The target is a bacterial methylated-DNA--[protein]-cysteine S-methyltransferase, an enzyme that repairs alkylated DNA. The site spans its first helix, neighbouring loops and a helix near the C-terminus.

Target sequence: MATTKQQIDEYLQGIRKSFDIPLLLVGSDFQKQVWNELLTIGYGETASYLNIAKGINNPLSVRAVANANGANAIALIVPCHRIIETSGGLGGYGGGLSIKKHLLNLESTKL

Starting design, a 67-residue helical minibinder: QNVYGLSEREVLRLFRLMQREISRIFRKYFPDVGPEAAEKVFEFRPPEGFREEFILAMRILLDNFLN

Co-folded model of the target and the binder:
């Protein structure tokens, strides 16, 4: 198994599309539900905050989903950058919108 | 390196160093990103009552990062 450092470098280079890294998610049960649902969003794909709320069977929880996404335990590996507003707006990102934009651009670029 | 035998203070110190290295990698590919923003990629903010789990999560990440 490649180290976390190697996998991050390969991802940022554009040759890795998924991570194989041991994780322990730390937070409330609701936060972990949100983060586990985020992990189902594939490379180069996006989902809305509403899509995530529906995916955890709690469709009225959109604001709470946004708060959990902003509290993301491990950015990049848990792909909180792939969640966007229904309108197409970026919403928020714990590392700042500049990083979110870079990551979304990276994932939309062909190998 | 046995990260599971380290004190919590040592784990936190090594985690900060890991964040700095990941920041360096980010800025290699995104040189317009400031160093503080890049370091937030792995920022943990443990909720109250989860301190032990938070330290364990850091040990797991550090173990895979260092080895």
């Amino acid at each position: 198994m490649a180290t976390t450092k190697q996998q991050i470098d390969e991802y940022l280079q554009g040759i890795r599309k998924s991570f194989d890294i041991p994780l322990l998610l730390v937070g409330s049960d609701f936060q972990k539900q949100v983060w586990n649902e985020l992990l189902t969003i594939g490379y180069g794909e996006t989902a809305s905050y509403l899509n995530i709320a529906k995916g955890i069977n709690n469709p009225l929880s959109v604001r709470a989903v946004a708060n959990a996404n902003g509290a993301n335990a491990i950015a990049l590996i848990v792909p909180c950058h792939r969640i966007i507003e229904t309108s197409g707006g970026l919403g928020g990102y714990g590392g700042g919108l500049s990083i979110k934009k870079h990551l979304l651009n990276l994932e939309s670029t062909k190998l | 390196q046995n990260v599971y035998g380290l004190s919590e203070r040592e784990v936190l110190r090594l985690f900060r160093l890991m964040q700095r290295e990941i920041s360096r990698i980010f800025r290699k590919y995104f040189p317009d990103v400031g160093p503080e923003a890049a370091e937030k990629v792995f920022e943990f903010r443990p909720p109250e009552g989860f301190r032990e789990e938070f330290i364990l999560a850091m040990r797991i990440l550090l173990d895979n990062f260092l080895n």

All structures and binding changes here come from computation, not experiment. Each trial alters the working design, the best so far. Substituted residues belong to the binder, and their contact partners to the target.

## Trial 1: Positions 42 and 47

Q: In a binder loop, Phe42 packs against target Ile8, Ile74 and Ile77, and Pro47 against Gly27. What do F42W and P47N do?

A: Predicted binding is about unchanged, so neither is kept. Trp42 retains the isoleucines and hydrogen-bonds to the Ala75 backbone, while Asn47 makes no lasting contact. This hydrophobic patch seems to tolerate a larger ring.

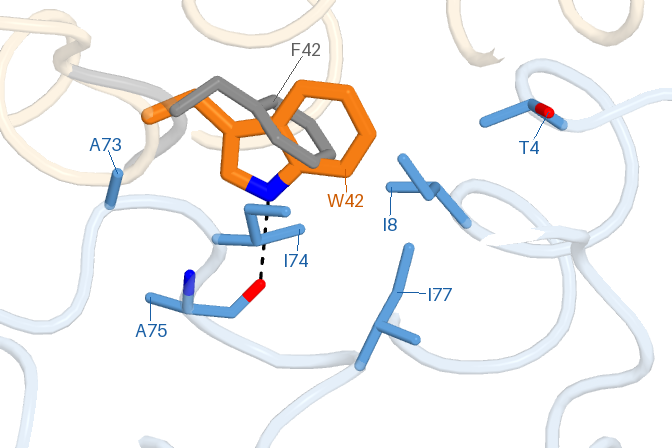
F42W near target Ile8, Ile74, Ala75 and Ile77, with the old side chain gray, the new orange and the target blue. In every panel, a dashed line is a polar contact in that particular model; the discussion ignores those that don't recur across predictions.

## Trial 2: Positions 37 and 41

Q: On the binder's second helix, Ala37 grazes target Gly95 and Ile99, and Val41 rests on Ala75 and Leu76. How do A37Q and V41L fare?

A: They are predicted to improve binding and enter the working design. Gln37 hydrogen-bonds to Ser98 and the Gly95 backbone. Leu41 forms a backbone hydrogen bond with Ala75, and both new residues reach Ile99. Longer side chains may bridge a gap, though either could be responsible.

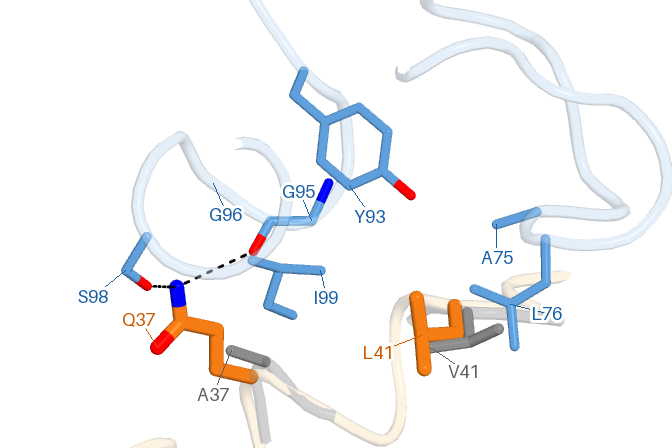
V41L and A37Q near target Ala75, Gly95, Ser98 and Ile99.

## Trial 3: Positions 42 and 64

Q: Phe42 now touches target Ile74 and Ala75. Asn64, on the third helix, hydrogen-bonds to Thr4 and touches Pro22. What follows from F42M and N64H?

A: The variant underperforms in silico and is dropped. His64 preserves those contacts and adds Thr3 and Ile21, but Met42 keeps only Ile74, suggesting the lost ring matters.

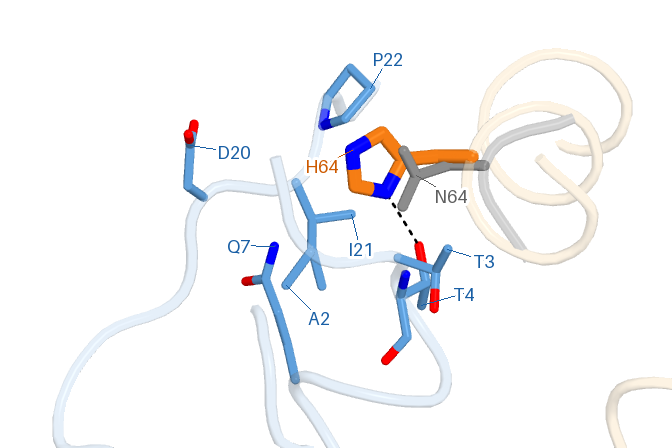
N64H near target Thr3, Thr4, Ile21 and Pro22.

## Trial 4: Positions 30 and 45

Q: Loop residue Phe30 lies against target His102, while Arg45 has no persistent partner. What happens with F30M and R45P?

A: The predicted loss is large, and both are discarded. With no reliable placement of the binder, the cause is uncertain: methionine lacks a flat ring, and proline may distort its loop.

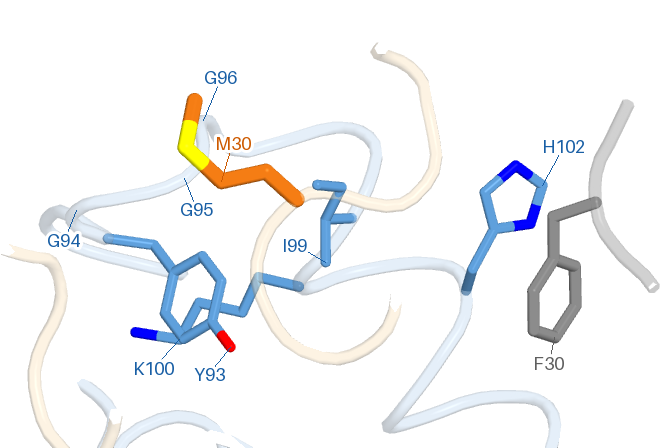
F30M overlaid on the earlier pose, near target Ile99 and His102.

## Trial 5: Positions 26 and 64

Q: Phe26, on the first helix, contacts target Leu12 and Ile99; Asn64 still meets Thr4 and Pro22. What about F26M and N64L?

A: This pair outperforms the working design in silico and is carried forward. Met26 keeps both partners. Leu64 retains Pro22 and the backbone hydrogen bond to Thr4, giving up asparagine's other bonds. Binder Glu43 gains a backbone bond with target Ala73, although Gln37 loses Gly95 and Ile99. Flexible methionine and nonpolar leucine may seat the binder better, but their effects are not separated.

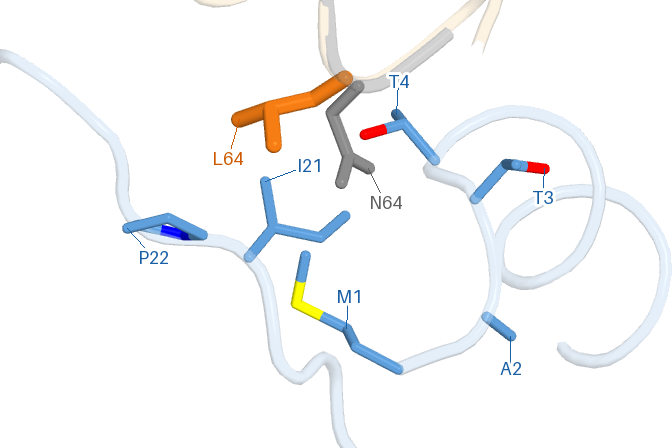
N64L near target Thr4 and Pro22.

## Trial 6: Positions 30 and 45

Q: Phe30 now touches target His102 and Leu106. Arg45 touches Ala71 and hydrogen-bonds to the Gly70 backbone. How do F30R and R45M compare?

A: Binding is far less likely, by the model, and neither stays. No trustworthy pose emerges. Charge may suit the Leu106 surface poorly, and methionine cannot donate arginine's side-chain hydrogen bond.

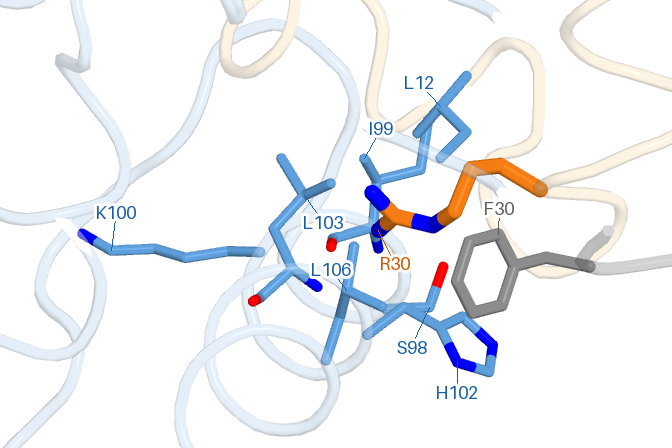
F30R overlaid on the earlier pose, near target His102 and Leu106.

## Trial 7: Positions 42 and 50

Q: Phe42 again contacts target Ile8, Ile74 and Ile77, while loop residue Phe50 covers Val26, Gly27 and Ser28. What do F42L and F50K bring?

A: A large predicted loss rules them out. Leu42 reaches only Ile74. Lys50 hydrogen-bonds to the Gly27 backbone but approaches target Lys32. Reduced packing and charge repulsion could both contribute.

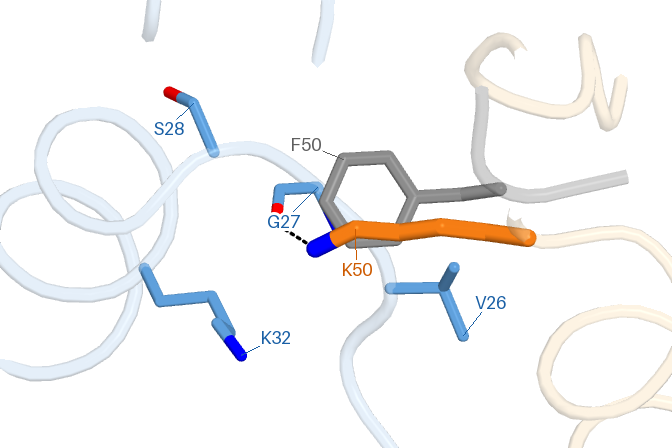
F50K near target Val26, Gly27, Ser28 and Lys32.

## Trial 8: Positions 33 and 41

Q: Loop residue Val33 touches target Ile99, and Leu41 sits against Ala75, Leu76 and Tyr93. What is the effect of V33G and L41Y?

A: They are predicted to impair binding severely and are dropped. The binder's position is unresolved. Glycine removes a hydrophobic side chain, and tyrosine may be too bulky here.

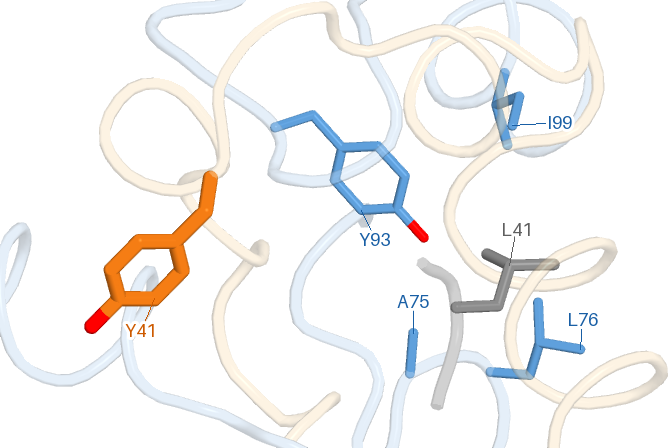
L41Y overlaid on the earlier pose, near target Ala75, Leu76 and Tyr93.

## Trial 9: Positions 23 and 45

Q: Ser23, on the first helix, has no regular partner; Arg45 meets target Gly70 and Ala71. How do S23A and R45P perform?

A: The variant underperforms badly in silico and is set aside. Neither new residue holds a contact, and binder Leu41 loses its backbone bond to target Ala75. Proline probably costs arginine's interactions and may reshape the loop.

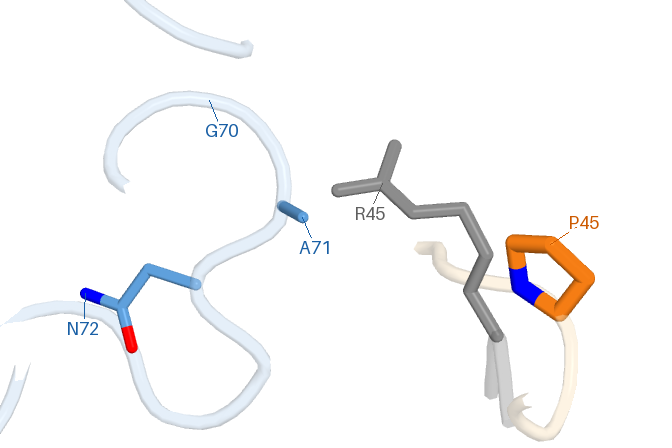
R45P near target Gly70, Ala71 and Asn72.

## Trial 10: Positions 32 and 42

Q: Loop residue Asp32 hydrogen-bonds to target His102, and Phe42 occupies the isoleucine patch. Where do D32E and F42H lead?

A: To a large predicted loss, so neither is kept. The model finds no dependable pose. Histidine may be too polar for the isoleucines, or glutamate too long for His102.

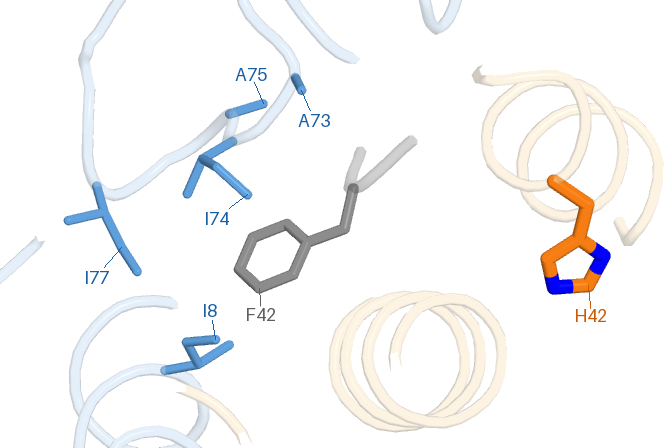
F42H overlaid on the earlier pose, near target Ile8, Ile74 and Ile77.

## Trial 11: Positions 41 and 60

Q: Leu41 contacts target Ala75, Leu76 and Tyr93; Ile60, on the third helix, contacts Leu24. What do L41H and I60T change?

A: By the model, this variant is much less likely to bind, and it is discarded. His41 hydrogen-bonds to Tyr93 but loses Ala75. Thr60 still touches target Leu24, which binder Leu56 leaves. Both substitutions add polarity against hydrophobic surfaces, a plausible cost.

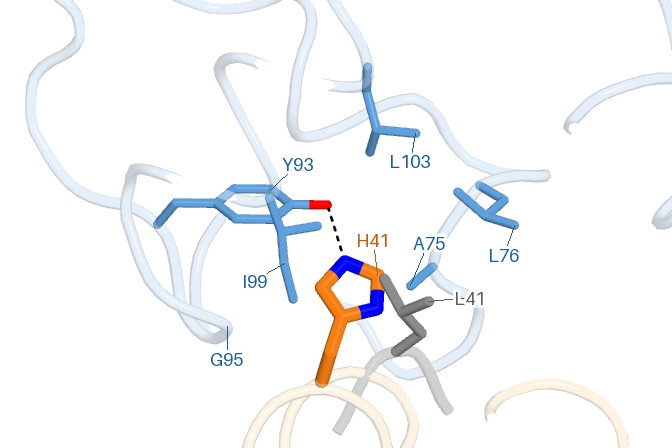
L41H near target Ala75, Leu76, Tyr93 and Ile99.

## Trial 12: Positions 33 and 56

Q: Val33 leans on target Ile99, and third-helix Leu56 on Leu24. How do V33S and L56I fare?

A: The pair is predicted to impair binding greatly and is dropped. Ser33 still meets Ile99, Ile56 only brushes Leu24, and binder Asp32 loses its bond to target His102. Serine's polarity and isoleucine's different branching may weaken packing.

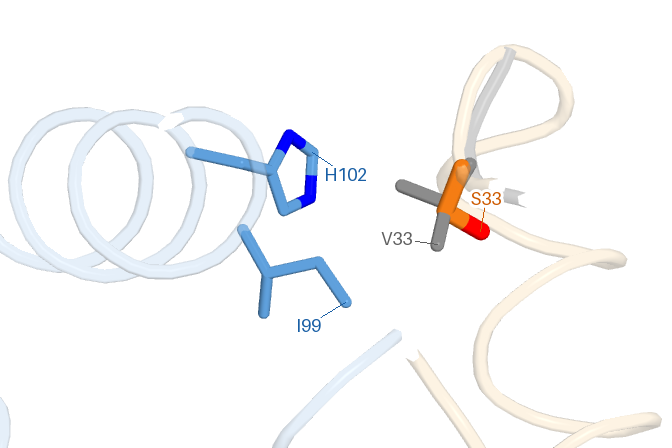
V33S near target Ile99 and His102.

## Trial 13: Positions 60 and 64

Q: Ile60 touches target Leu24, while Leu64 meets Thr4 and Pro22. What happens with I60R and L64M?

A: The predicted loss is large, and the working design stands. The binder shifts, leaving both new residues without stable contacts. Charged arginine beside Leu24 is a plausible cause, though methionine may contribute.

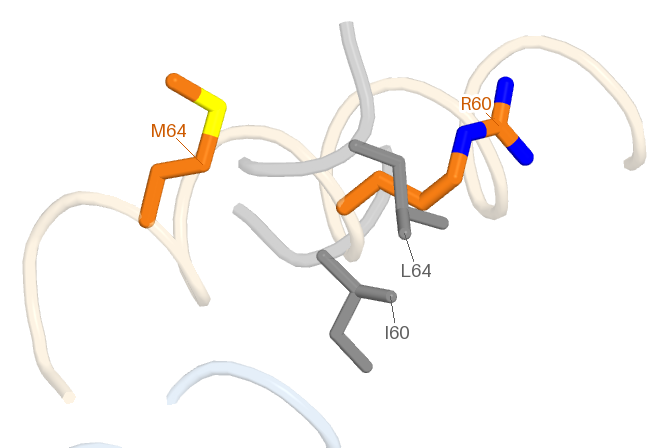
L64M and I60R, with the old binder overlaid on the new pose and no target residue near enough to draw.

## Trial 14: Positions 32 and 64

Q: Asp32 bonds with target His102, and Leu64 lies by Thr4 and Pro22. What do D32N and L64Y do?

A: They underperform by a wide margin in silico and are not retained. Tyr64 keeps both partners and adds Met1, but Asn32 loses His102. That bond may depend on aspartate's charge.

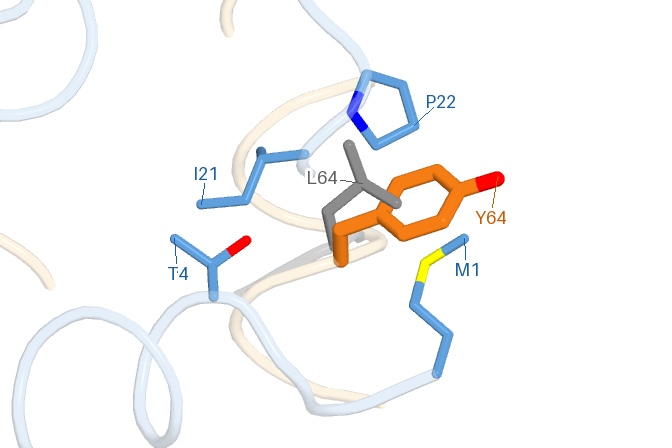
L64Y near target Met1, Thr4 and Pro22.

## Trial 15: Positions 24 and 26

Q: On the first helix, Arg24 sits near the similarly charged target Lys5, and Met26 contacts Leu12 and Ile99. What follows from R24G and M26I?

A: Binding becomes far less likely, by the model, so both are dropped. The charge repulsion disappears, but Ile26 only skims Leu12 and Leu76. Isoleucine may lack the reach, and glycine may destabilize the helix.

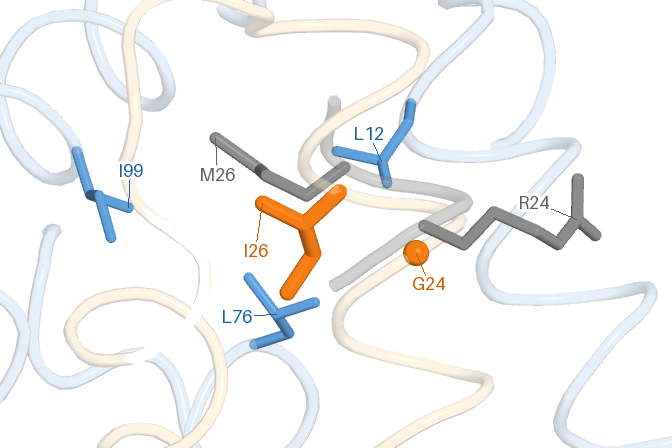
M26I and R24G near target Leu12, Leu76 and Ile99.

## Trial 16: Positions 26 and 42

Q: Met26 touches target Leu12 and Ile99, and Phe42 the isoleucine patch. How do the reversion M26F and F42L perform?

A: They bring a large predicted loss and are discarded. Phe26 keeps methionine's partners, while Leu42 again holds only Ile74. The echo of trial 7 suggests leucine underfills this patch.

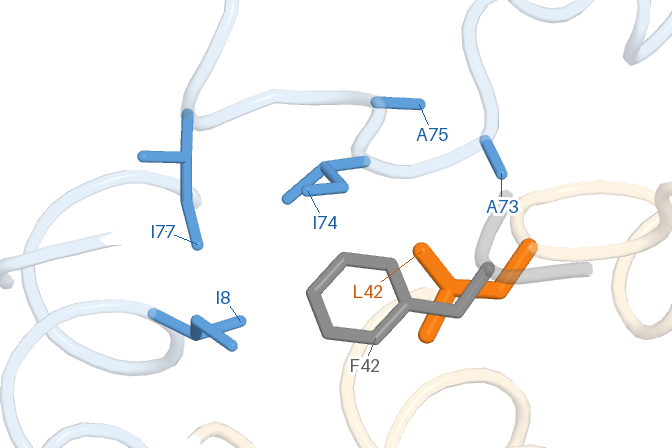
F42L near target Ile8, Ile74 and Ile77.

## Trial 17: Positions 28 and 30

Q: First-helix Lys28 forms a salt bridge with target Asp9, and Phe30 contacts His102 and Leu106. What about K28N and F30S?

A: The pair is predicted to impair binding sharply and is not kept. Asn28 loses the salt bridge. Ser30 hydrogen-bonds to His102 but leaves Leu106, and binder Asp32 loses His102. The new bond apparently cannot offset these losses.

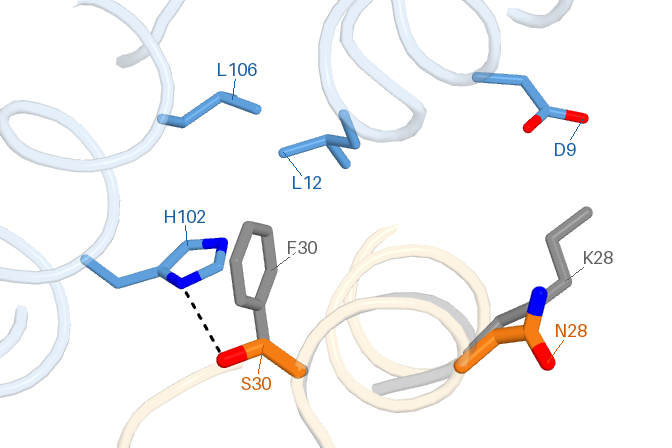
F30S and K28N near target Asp9, His102 and Leu106.

## What the target wants

The best design, from trial 5, carries F26M, A37Q, V41L and N64L. It far outperforms the start in silico, with a confidently predicted interface.

Final sequence: QNVYGLSEREVLRLFRLMQREISRIMRKYFPDVGPEQAEKLFEFRPPEGFREEFILAMRILLDLFLN

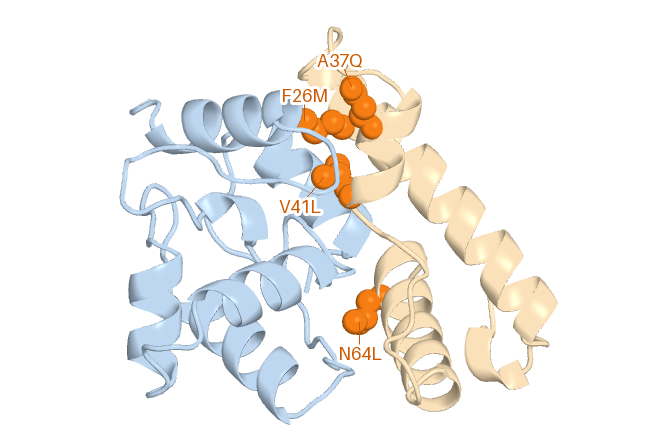
The final complex, with the target pale blue, the binder pale orange and side chains differing from the start as orange spheres.

The predictions favor broad hydrophobic coverage, though paired substitutions leave each position's role an inference. Binder position 42 suits a large aromatic against target Ile8, Ile74 and Ile77, and position 30 suits phenylalanine against His102 and Leu106. Binder Met26 and Val33 cover target Ile99, Leu41 fits against Ala75, Leu76 and Tyr93, and Phe50 covers Val26. On the third helix, binder Leu56 and Ile60 cover target Leu24, and Leu64 meets Pro22.

Among polar contacts, the predictions favor keeping binder Lys28 with target Asp9, Asp32 with His102, and Arg45 with the Gly70 backbone. They argue against polar or charged residues on the hydrophobic patches, smaller side chains at binder positions 30 and 42, proline at 45, and positive charge near target Lys32.